The target was TsaE, a tRNA threonylcarbamoyladenosine biosynthesis protein from Rhodospirillales.

Target sequence: MPSFDLASENDTARLGARLAGLARPGDVLALSGGLGAGKTALARAFIRAYLGNPQEEVPSPTFTLAQIYEGEKGQVWHLDLYRLEKPDDALELGIEEAFQDAVSLIEWPERLGALLPARALHVDLAFGAGEGERRAQLTGWRERLDA

Starting binder sequence: SRRKIRRKKRRLFKYLVKLLARYFERGDYDDAFELMKHLVKFVKENGFSKDEKILDEFMEKIREGEVDEDVVKEFIKFLKKLV

This is the structural model for those sequences.
Amino acid sequence: MPSFDLASENDTARLGARLAGLARPGDVLALSGGLGAGKTALARAFIRAYLGNPQEEVPSPTFTLAQIYEGEKGQVWHLDLYRLEKPDDALELGIEEAFQDAVSLIEWPERLGALLPARALHVDLAFGAGEGERRAQLTGWRERLDA
Amino acid sequence: SRRKIRRKKRRLFKYLVKLLARYFERGDYDDAFELMKHLVKFVKENGFSKDEKILDEFMEKIREGEVDEDVVKEFIKFLKKLV
């Protein structure tokens, strides 16, 4: 279970970009951590890298639940499920189709319950000891992360 | 494809209209007001309505802080015509 010390927001962005380089269509990344732990910053860096567009605006979809991006490698779904009322509402959003053929970045993944695929990469962000510091613990993608 | 992503965005849109109506029916007006702001933008950005004048009217009411229960109710009625 690899762990990464993130000294600044730049380190969070570098992790996001690294994960984008390893991602494949159909992958699910479950982004956990408290408010301000860096979930959206990691997702933004991932999306910019995966789409190959460093200028992509990546607003938080906290009220709209999802934002869908299209690139040459396929779609990326950025989900913030804080306001998801029931796990089954995610089916109405089309999450099963996204799991089949897009990359899904999911903030507040616990709101999905059993709908979260077991294959998901879990990225758990926590505050570190110093100001601005974070720590990321990754569960999943063992062989991809070792390469 | 453009057709596939538009279908997915329309599916998302349909759910968000239901969510807005749900907030309104329960009296969750703060959440309804915030979602309304995003939905006006969503409709405009995705071209789901040809009536730019009515969208501009809703945006102006939002900008001026003139959104009340009746404005949200009219917005929901408008959105349901687009679903």

All structures and effects described here came from computational prediction, and none was confirmed by experiment.

The first mutant combined Lys18Arg and Tyr23Asn in the binder's first helix. Lys18 had formed a salt bridge with the target's Glu92, while Tyr23 had only grazed its Arg83 and Glu85. The predicted association was strongly disfavored relative to the starting design. Arg18 kept the bridge, but Asn23 made no lasting contact, and the binder's Arg22 lost its bridge to the target's Asp89. That loss may have contributed, though it hardly explained so large a drop.

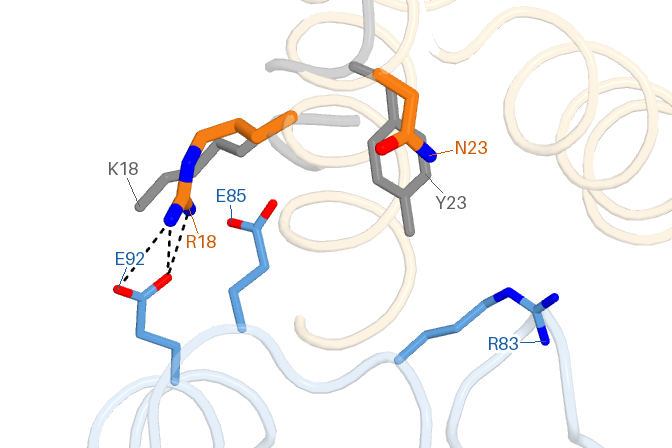
Lys18Arg and Tyr23Asn near the target's Arg83, Glu85 and Glu92, with old side chains in gray, new ones in orange and target residues in blue. Dashes in these pictures mark polar contacts in a single prediction; the text follows the consensus of the predictions, so the two can differ.

Leu16Met and Arg26Met altered the same helix, where Leu16 had rested against the target's Thr64 and Arg26 had paired with its Glu85. With both adopted, the target was predicted to be held far more weakly. Met16 still met Thr64, but uncharged Met26 could not replace the salt bridge, and the binder's Arg11 lost its hydrogen bonds to the backbone of the target's Leu91 and Glu92. The helix had probably become less well anchored.

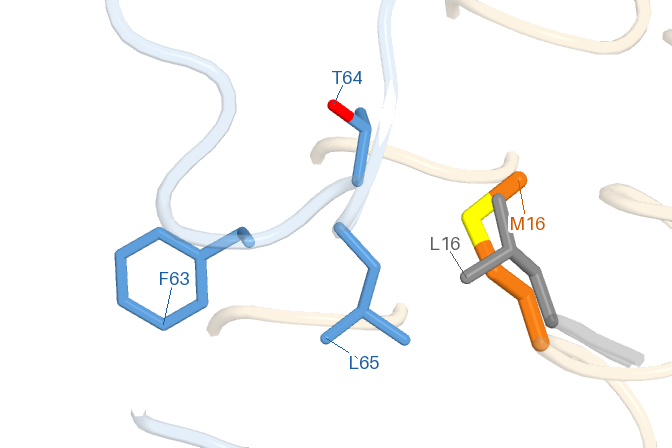
Leu16Met beside the target's Phe63, Thr64 and Leu65.

Lys8His, Lys9Leu and Leu16Asn came next. Lys8 had hydrogen-bonded to the target's Gln75, lain along its Trp77 and Glu97, and bridged to its Asp101. Lys9 and Leu16 had touched the target's Ile68 and Thr64, respectively. Predicted recognition of the target deteriorated. Asn16 gained a hydrogen bond to the Thr64 backbone, but Leu9 made no steady contact, His8 lost Gln75 and Asp101, and the binder's Arg11 again lost its backbone bonds. Histidine, short and mostly neutral, seemed a poor match for this acidic patch.

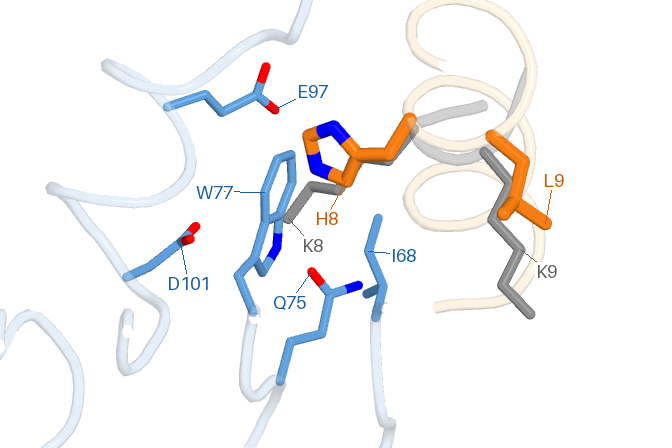
Lys8His and Lys9Leu with the target's Ile68, Gln75, Trp77, Glu97 and Asp101.

Another mutant joined Lys8Arg and Lys9Leu with Glu45Arg, at a second-helix position that had made no regular contact. When these were introduced, predicted binding improved. Arg8 kept the lysine's partners and added a salt bridge and a backbone hydrogen bond to the target's Glu97. Leu9 lay against the target's Ile68, and Arg45 brushed its Gln67. Arginine's broad, charged tip can serve several acceptors at once, making Arg8 a plausible contributor, although it was not tested alone. All three substitutions were carried forward in what became the best design so far.

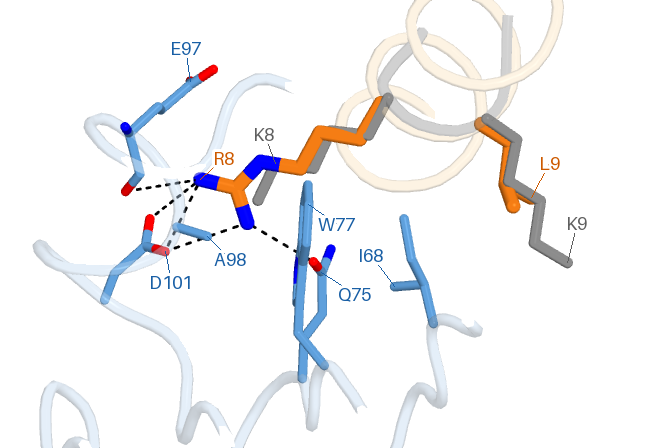
Lys8Arg and Lys9Leu with the target's Ile68, Gln75, Trp77, Glu97 and Asp101.

Leu16Asn was then paired with His38Glu. Leu16 had leaned on the target's Thr64, and His38, in the second helix, on its Phe63 and Thr64. The predicted association was favored over that of the best design so far. Asn16 hydrogen-bonded to the Thr64 backbone, while Glu38 bonded to the backbone of the target's Thr62, Phe63 and Thr64 and to the Thr64 side chain. The binder's Leu12 also gained contact with the target's Ile68, Trp77 and Leu93. The loop's exposed backbone apparently suited polar partners, and both substitutions were kept in the new best design so far.

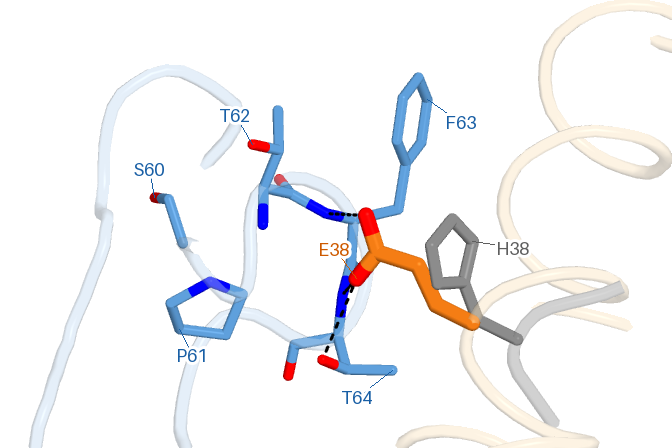
His38Glu beside the target's loop from Ser60 to Thr64.

The next mutant carried Arg8Lys, Leu12Phe and Glu34Ile. Arg8 had linked the target's Gln75, Glu97 and Asp101, Leu12 had sat among its Ala66, Ile68, Trp77 and Leu93, and Glu34 had lain against its Phe63. The target was expected to be held more weakly. Lys8 lost Asp101 and the Glu97 backbone, and the binder's Lys4 and Arg7 lost their salt bridges too. Phe12 reached additional hydrophobic residues and Ile34 retained Phe63, but this apparently did not offset the thinner charge network.

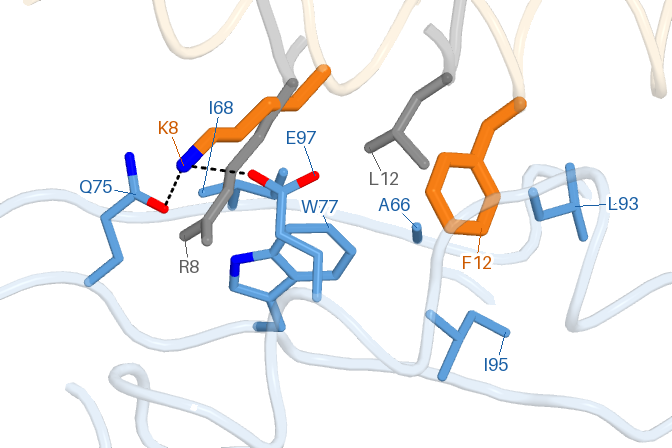
Leu12Phe and Arg8Lys with the target's Ala66, Ile68, Trp77, Leu93 and Glu97.

Among the positions changed by Arg3Ala, Ile5Leu and Lys53Glu, only Ile5 had engaged the target, at Ile68, Glu70 and Gln75. Predicted recognition continued essentially unaltered. Leu5 kept Ile68 and Glu70, while Ala3 and Glu53 stayed clear of the interface. A similar aliphatic side chain seemed sufficient at position 5. The best design so far remained the base, as it did after every tie.

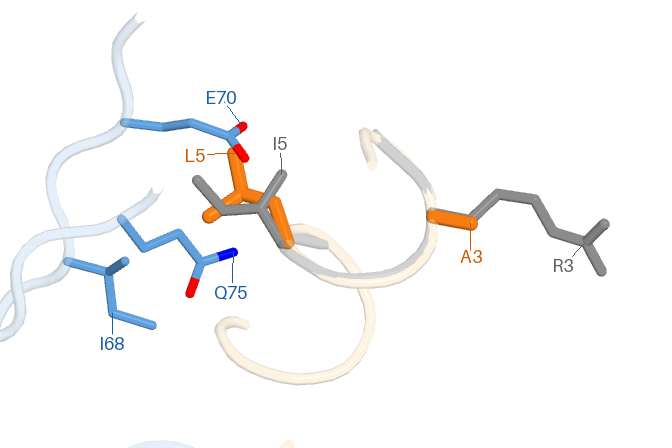
Ile5Leu and Arg3Ala, with the target's Ile68, Glu70 and Gln75.

Arg8Gln and Glu34Leu replaced the arginine that bridged to the target's Glu97 and Asp101 and the glutamate beside its Phe63. Modelled binding weakened. Gln8 still hydrogen-bonded to the target's Gln75 and Glu97, and Leu34 still touched Phe63, but the position 8 salt bridges were gone and the binder's Leu9, Leu12 and Asp31 lost some packing. Hydrogen bonding without positive charge appeared insufficient at position 8.

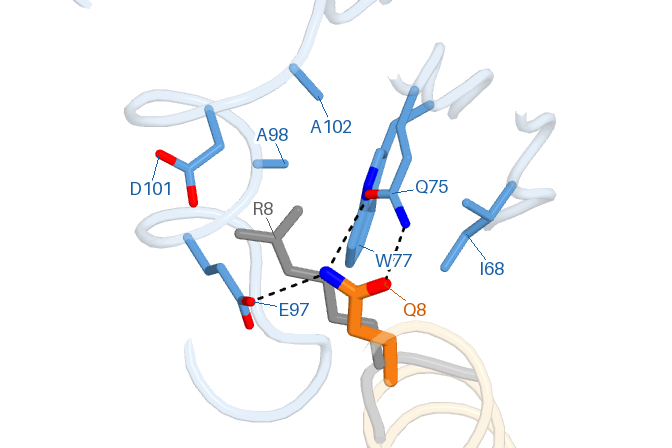
Arg8Gln with the target's Gln75, Trp77, Glu97 and Asp101.

Ser1Ala, Arg11His and Arg45Ile were made together. Ser1 had skimmed the target's Glu70, and Arg11 had bonded to the backbone of its Leu91 and Glu92. In the best design so far, Arg45 had come to bridge to the target's Glu56, hydrogen-bond to its Gln67 and Ile68 backbone, and lie against its Tyr69. The computed association was disfavored. Ala1 behaved like the serine, but His11 only grazed Glu92 and Ile45 made no lasting contact. Both replacements probably lacked arginine's reach and hydrogen-bonding capacity, though their costs could not be separated.

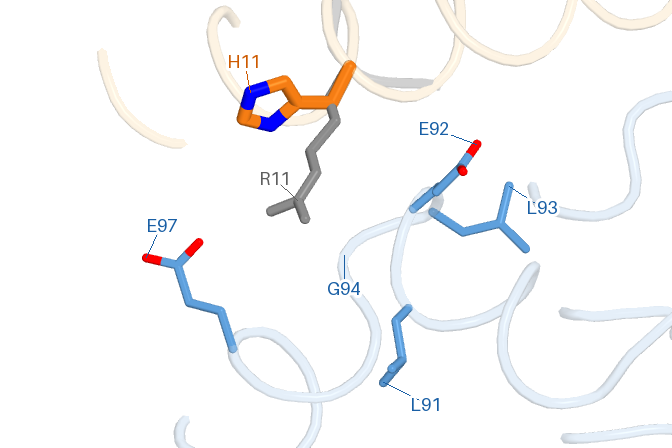
Arg11His beside the target's Leu91, Glu92, Leu93 and Gly94.

Ile5Leu returned with Val40Ala and Asn46Thr. Ile5 had covered the target's Ile68, Glu70 and Gln75, Val40 had no partner, and Asn46 had brushed the target's Gln67. The target was predicted to be held about equally tightly. Leu5 again kept Ile68 and Glu70, and neither Ala40 nor Thr46 engaged the target. The binder's Arg45 slipped off the target's Tyr69, apparently at little cost.

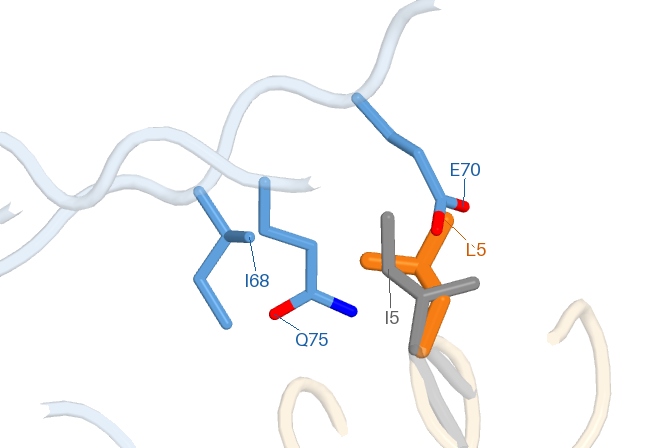
Ile5Leu with the target's Ile68, Glu70 and Gln75.

Arg3Ala and Leu39Met changed a residue with no steady partner and a second-helix leucine that rested on the target's Thr64. Modelled recognition was largely unaltered. Ala3 remained uninvolved and Met39 touched Thr64 only lightly, suggesting that close packing here mattered little.

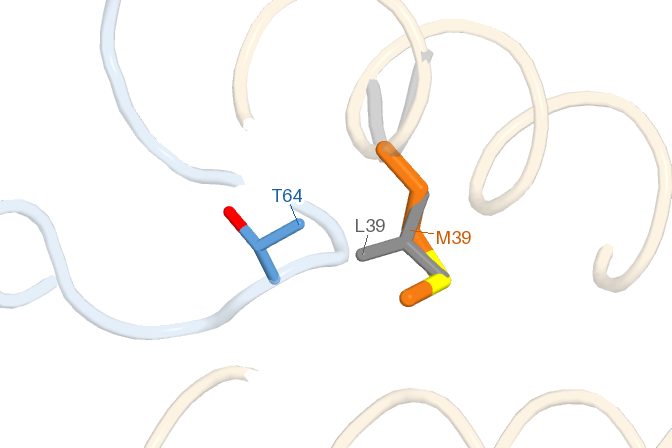
Leu39Met beside the target's Thr64.

Ile5Leu was also combined with Lys73Arg. Ile5 had met the target's Ile68, Glu70 and Gln75, whereas Lys73, in the fourth helix, had no contact. Predicted binding stayed about the same. Arg73 did not engage the target, and Leu5 once more gave up only Gln75, a contact that seemed dispensable at this position.

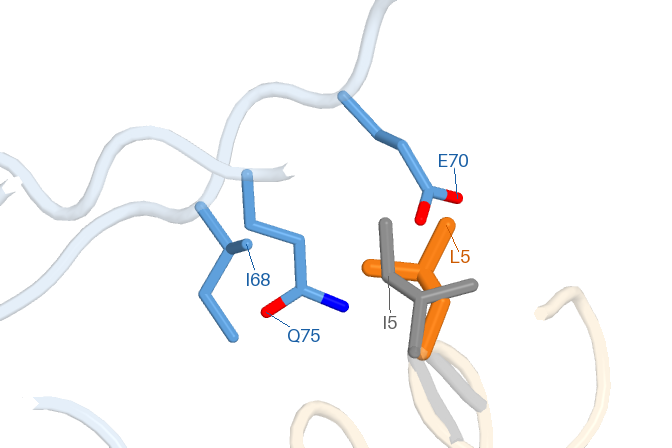
Ile5Leu against the target's Ile68, Glu70 and Gln75.

Val40Ala and Phe42Gln both lay in the second helix, where Val40 had made no contact and Phe42 had just reached the target's Gln67. The predicted association was on par with that of the best design so far. Ala40 stayed out of the interface, while Gln42 hydrogen-bonded to the target's Thr64, Gln67 and Ala66 backbone. These bonds may only have repaid the cost of stripping water from the polar groups.

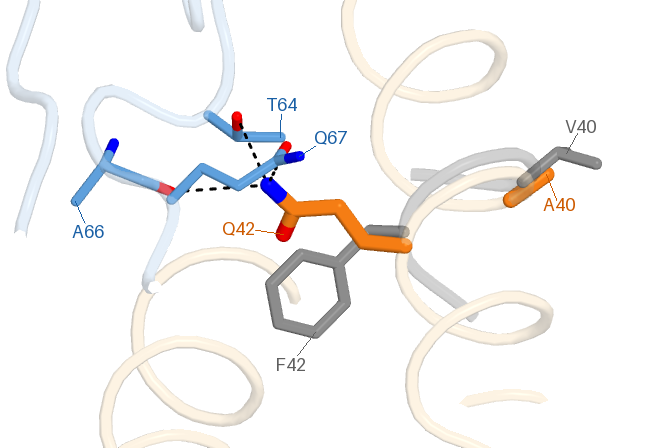
Phe42Gln and Val40Ala, with the target's Thr64, Ala66 and Gln67.

Arg8Tyr and Glu34Leu again changed the binder's link to the target's Gln75, Glu97 and Asp101 and one of its contacts with Phe63. The target was expected to be held much more weakly. Leu34 kept Phe63, but Tyr8 lay against the target's Trp77 and Leu93 without any of the arginine's polar bonds. The binder's Arg11 traded its backbone bonds for a bridge to Glu97, and its Ile5 left the target's Ile68. Since the Arg8Gln mutant had also carried Leu34, the steeper fall pointed to tyrosine, whose bulky ring probably displaced the helix.

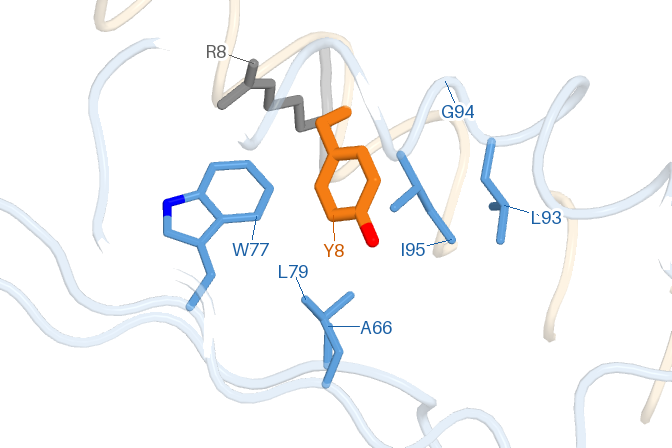
Arg8Tyr near the target's Ala66, Trp77, Leu79 and Leu93, with the old binder superimposed on the new pose.

Leu35Phe, Glu38Gln and Asn46Gln followed. Leu35 had touched the target's Phe63 and Thr64, Glu38 had bonded to the backbone of that loop, and Asn46 had skimmed the target's Gln67. Computed recognition continued much as before. Phe35 and Gln46 matched their predecessors' contacts, and Gln38 preserved the backbone bonds, although the binder's Arg11 and Tyr15 lost some packing. Position 38 thus seemed to need hydrogen bonding more than negative charge.

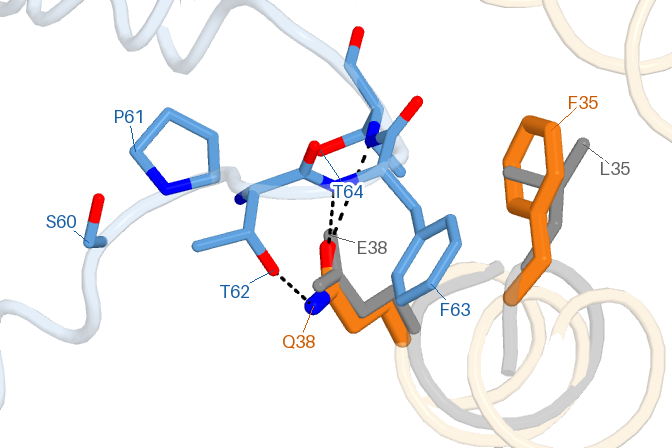
Glu38Gln and Leu35Phe beside the target's Thr62, Phe63 and Thr64.

Another mutant combined Lys4Leu, Arg8His and Met59Leu. Lys4 and Arg8 had both bridged to the target's Asp101, Arg8 also to its Glu97, and Met59 had no target partner. Predicted binding weakened sharply. Leu4 merely brushed the target's Gln75, His8 made only packing contacts, and Leu59 remained uninvolved. The binder's Arg7 also lost Glu97, which Arg11 took up in place of its backbone bonds. Removing neighboring positive charges had likely undone the network around the acidic patch.

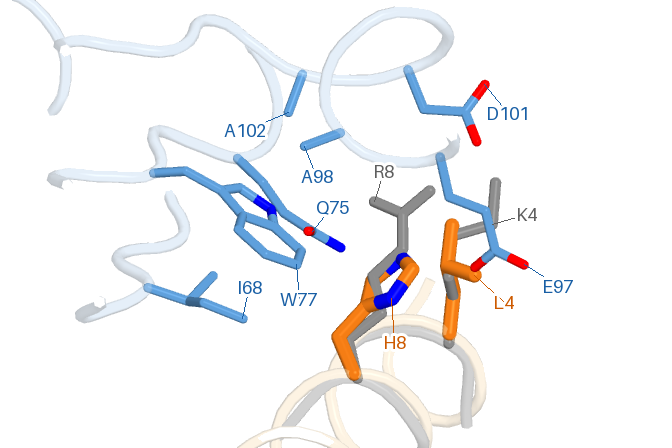
Arg8His and Lys4Leu with the target's Gln75, Trp77, Glu97 and Asp101.

Leu12Val and Leu19Arg altered the leucine seated among the target's Ala66, Ile68, Trp77 and Leu93 and another that grazed its Phe63. The modelled association was on par with that of the best design so far. Val12 lost only Ile68, while Arg19 bonded to the Phe63 backbone and lay along the target's Leu65. The binder's Lys18 and Asp31 lost their salt bridges, so gains and losses may have cancelled.

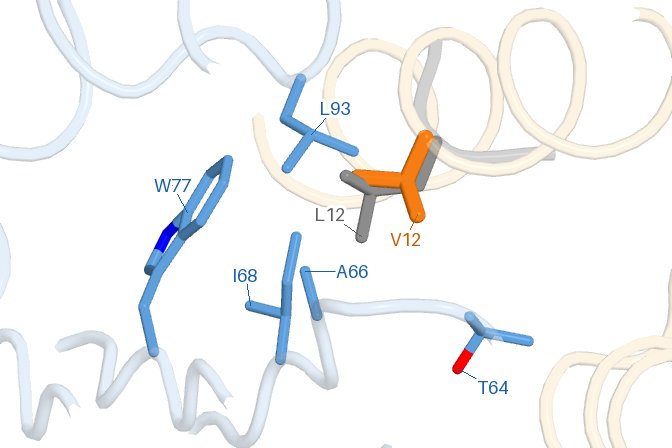
Leu12Val among the target's Ala66, Ile68, Trp77 and Leu93.

Leu9Phe, Asp31Pro and Glu34Met were introduced together. Leu9 had touched the target's Ile68, Asp31 and Glu34 had flanked its Phe63, and Asp31 had also paired with its Arg83. The target was predicted to be held more weakly. Phe9 and Met34 kept their partners, but Pro31 lost the salt bridge and most of its contact with Phe63. The binder's Glu38 also lost the backbone of the target's Thr62, so proline may have disturbed how the second helix met the loop.

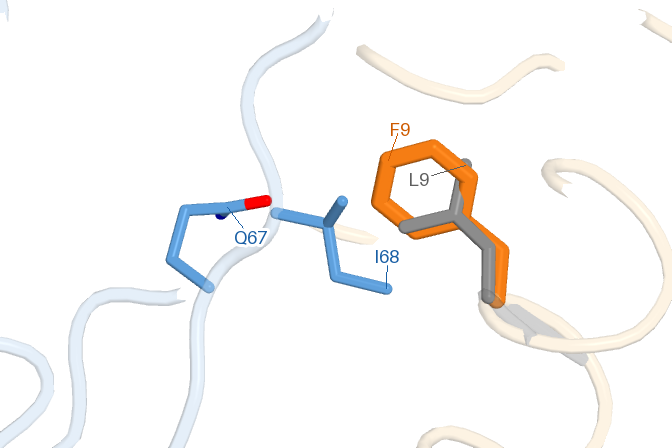
Leu9Phe beside the target's Gln67 and Ile68.

Lys4Ala, Tyr15Leu and Leu39Phe replaced the lysine paired with the target's Asp101, the tyrosine spanning its Leu65, Asp89, Glu92 and Leu93, and the leucine on its Thr64. Predicted recognition deteriorated. Ala4 lost the bridge, Leu15 no longer reached Leu65, and Phe39 only brushed Thr64. The binder's Arg8 and Arg11 lost some contacts, and its Arg22 came near the target's like-charged Lys86. Several small losses had probably added up.

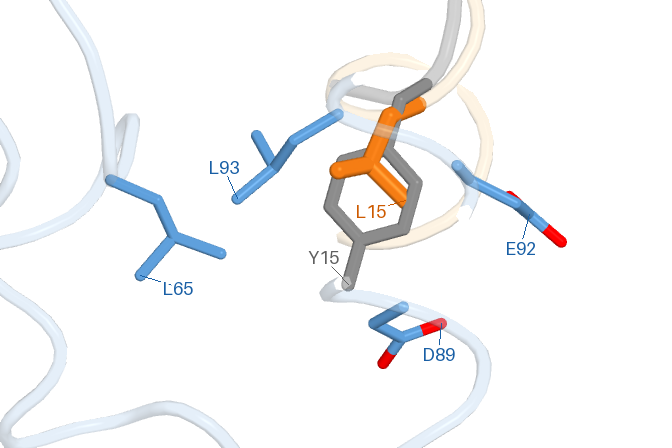
Tyr15Leu with the target's Leu65, Asp89, Glu92 and Leu93.

The best design overall carried Lys8Arg, Lys9Leu, Leu16Asn, His38Glu and Glu45Arg. It was predicted to bind far better than the starting design, with a confidently modelled interface.

Final binder sequence: SRRKIRRRLRRLFKYNVKLLARYFERGDYDDAFELMKELVKFVKRNGFSKDEKILDEFMEKIREGEVDEDVVKEFIKFLKKLV

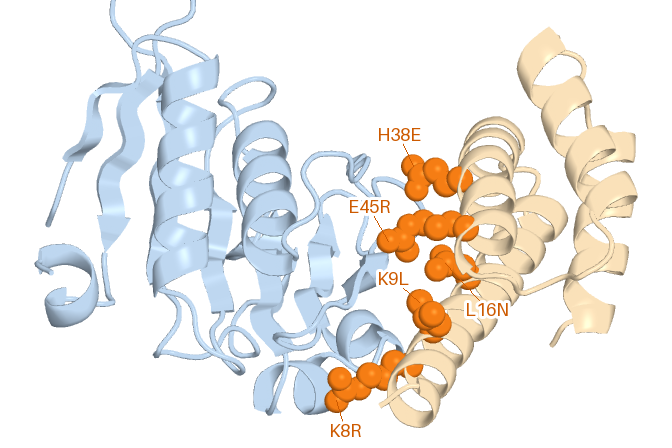
The final complex, with the target in pale blue, the binder in pale orange and side chains that differ from the start as orange spheres.

Because every mutant combined substitutions, preferences at single positions remained inferences. The predictions favored a positively charged first helix facing the target's acidic surface. Arginine at binder position 8 was the clearest preference, supported by Lys4 and Arg7 around the target's Glu97 and Asp101. Binder Arg11 held the backbone of the target's Leu91 and Glu92, and Arg22 and Arg26 paired with its Glu85. Alongside these charges, the favored designs had aliphatic residues at binder positions 5, 9 and 12, over the target's Ala66, Ile68 and Trp77, and Tyr15 against its Leu65 and Leu93.

At the target's loop from Thr62 to Thr64, the predictions favored hydrogen-bonding partners: glutamate or glutamine at binder position 38, together with Asn16. Binder Arg45 extended the interface to the target's Glu56 and Gln67, while positions 3, 40, 46, 53 and 73 tolerated the changes tried. The predictions argued against neutral or aromatic residues at position 8, and against combinations that removed the binder's Lys4, Arg11, Tyr23, Arg26 or Arg45 or put proline at position 31. Every mutant that made position 34 hydrophobic also fared worse, though always alongside other substitutions that could have accounted for it.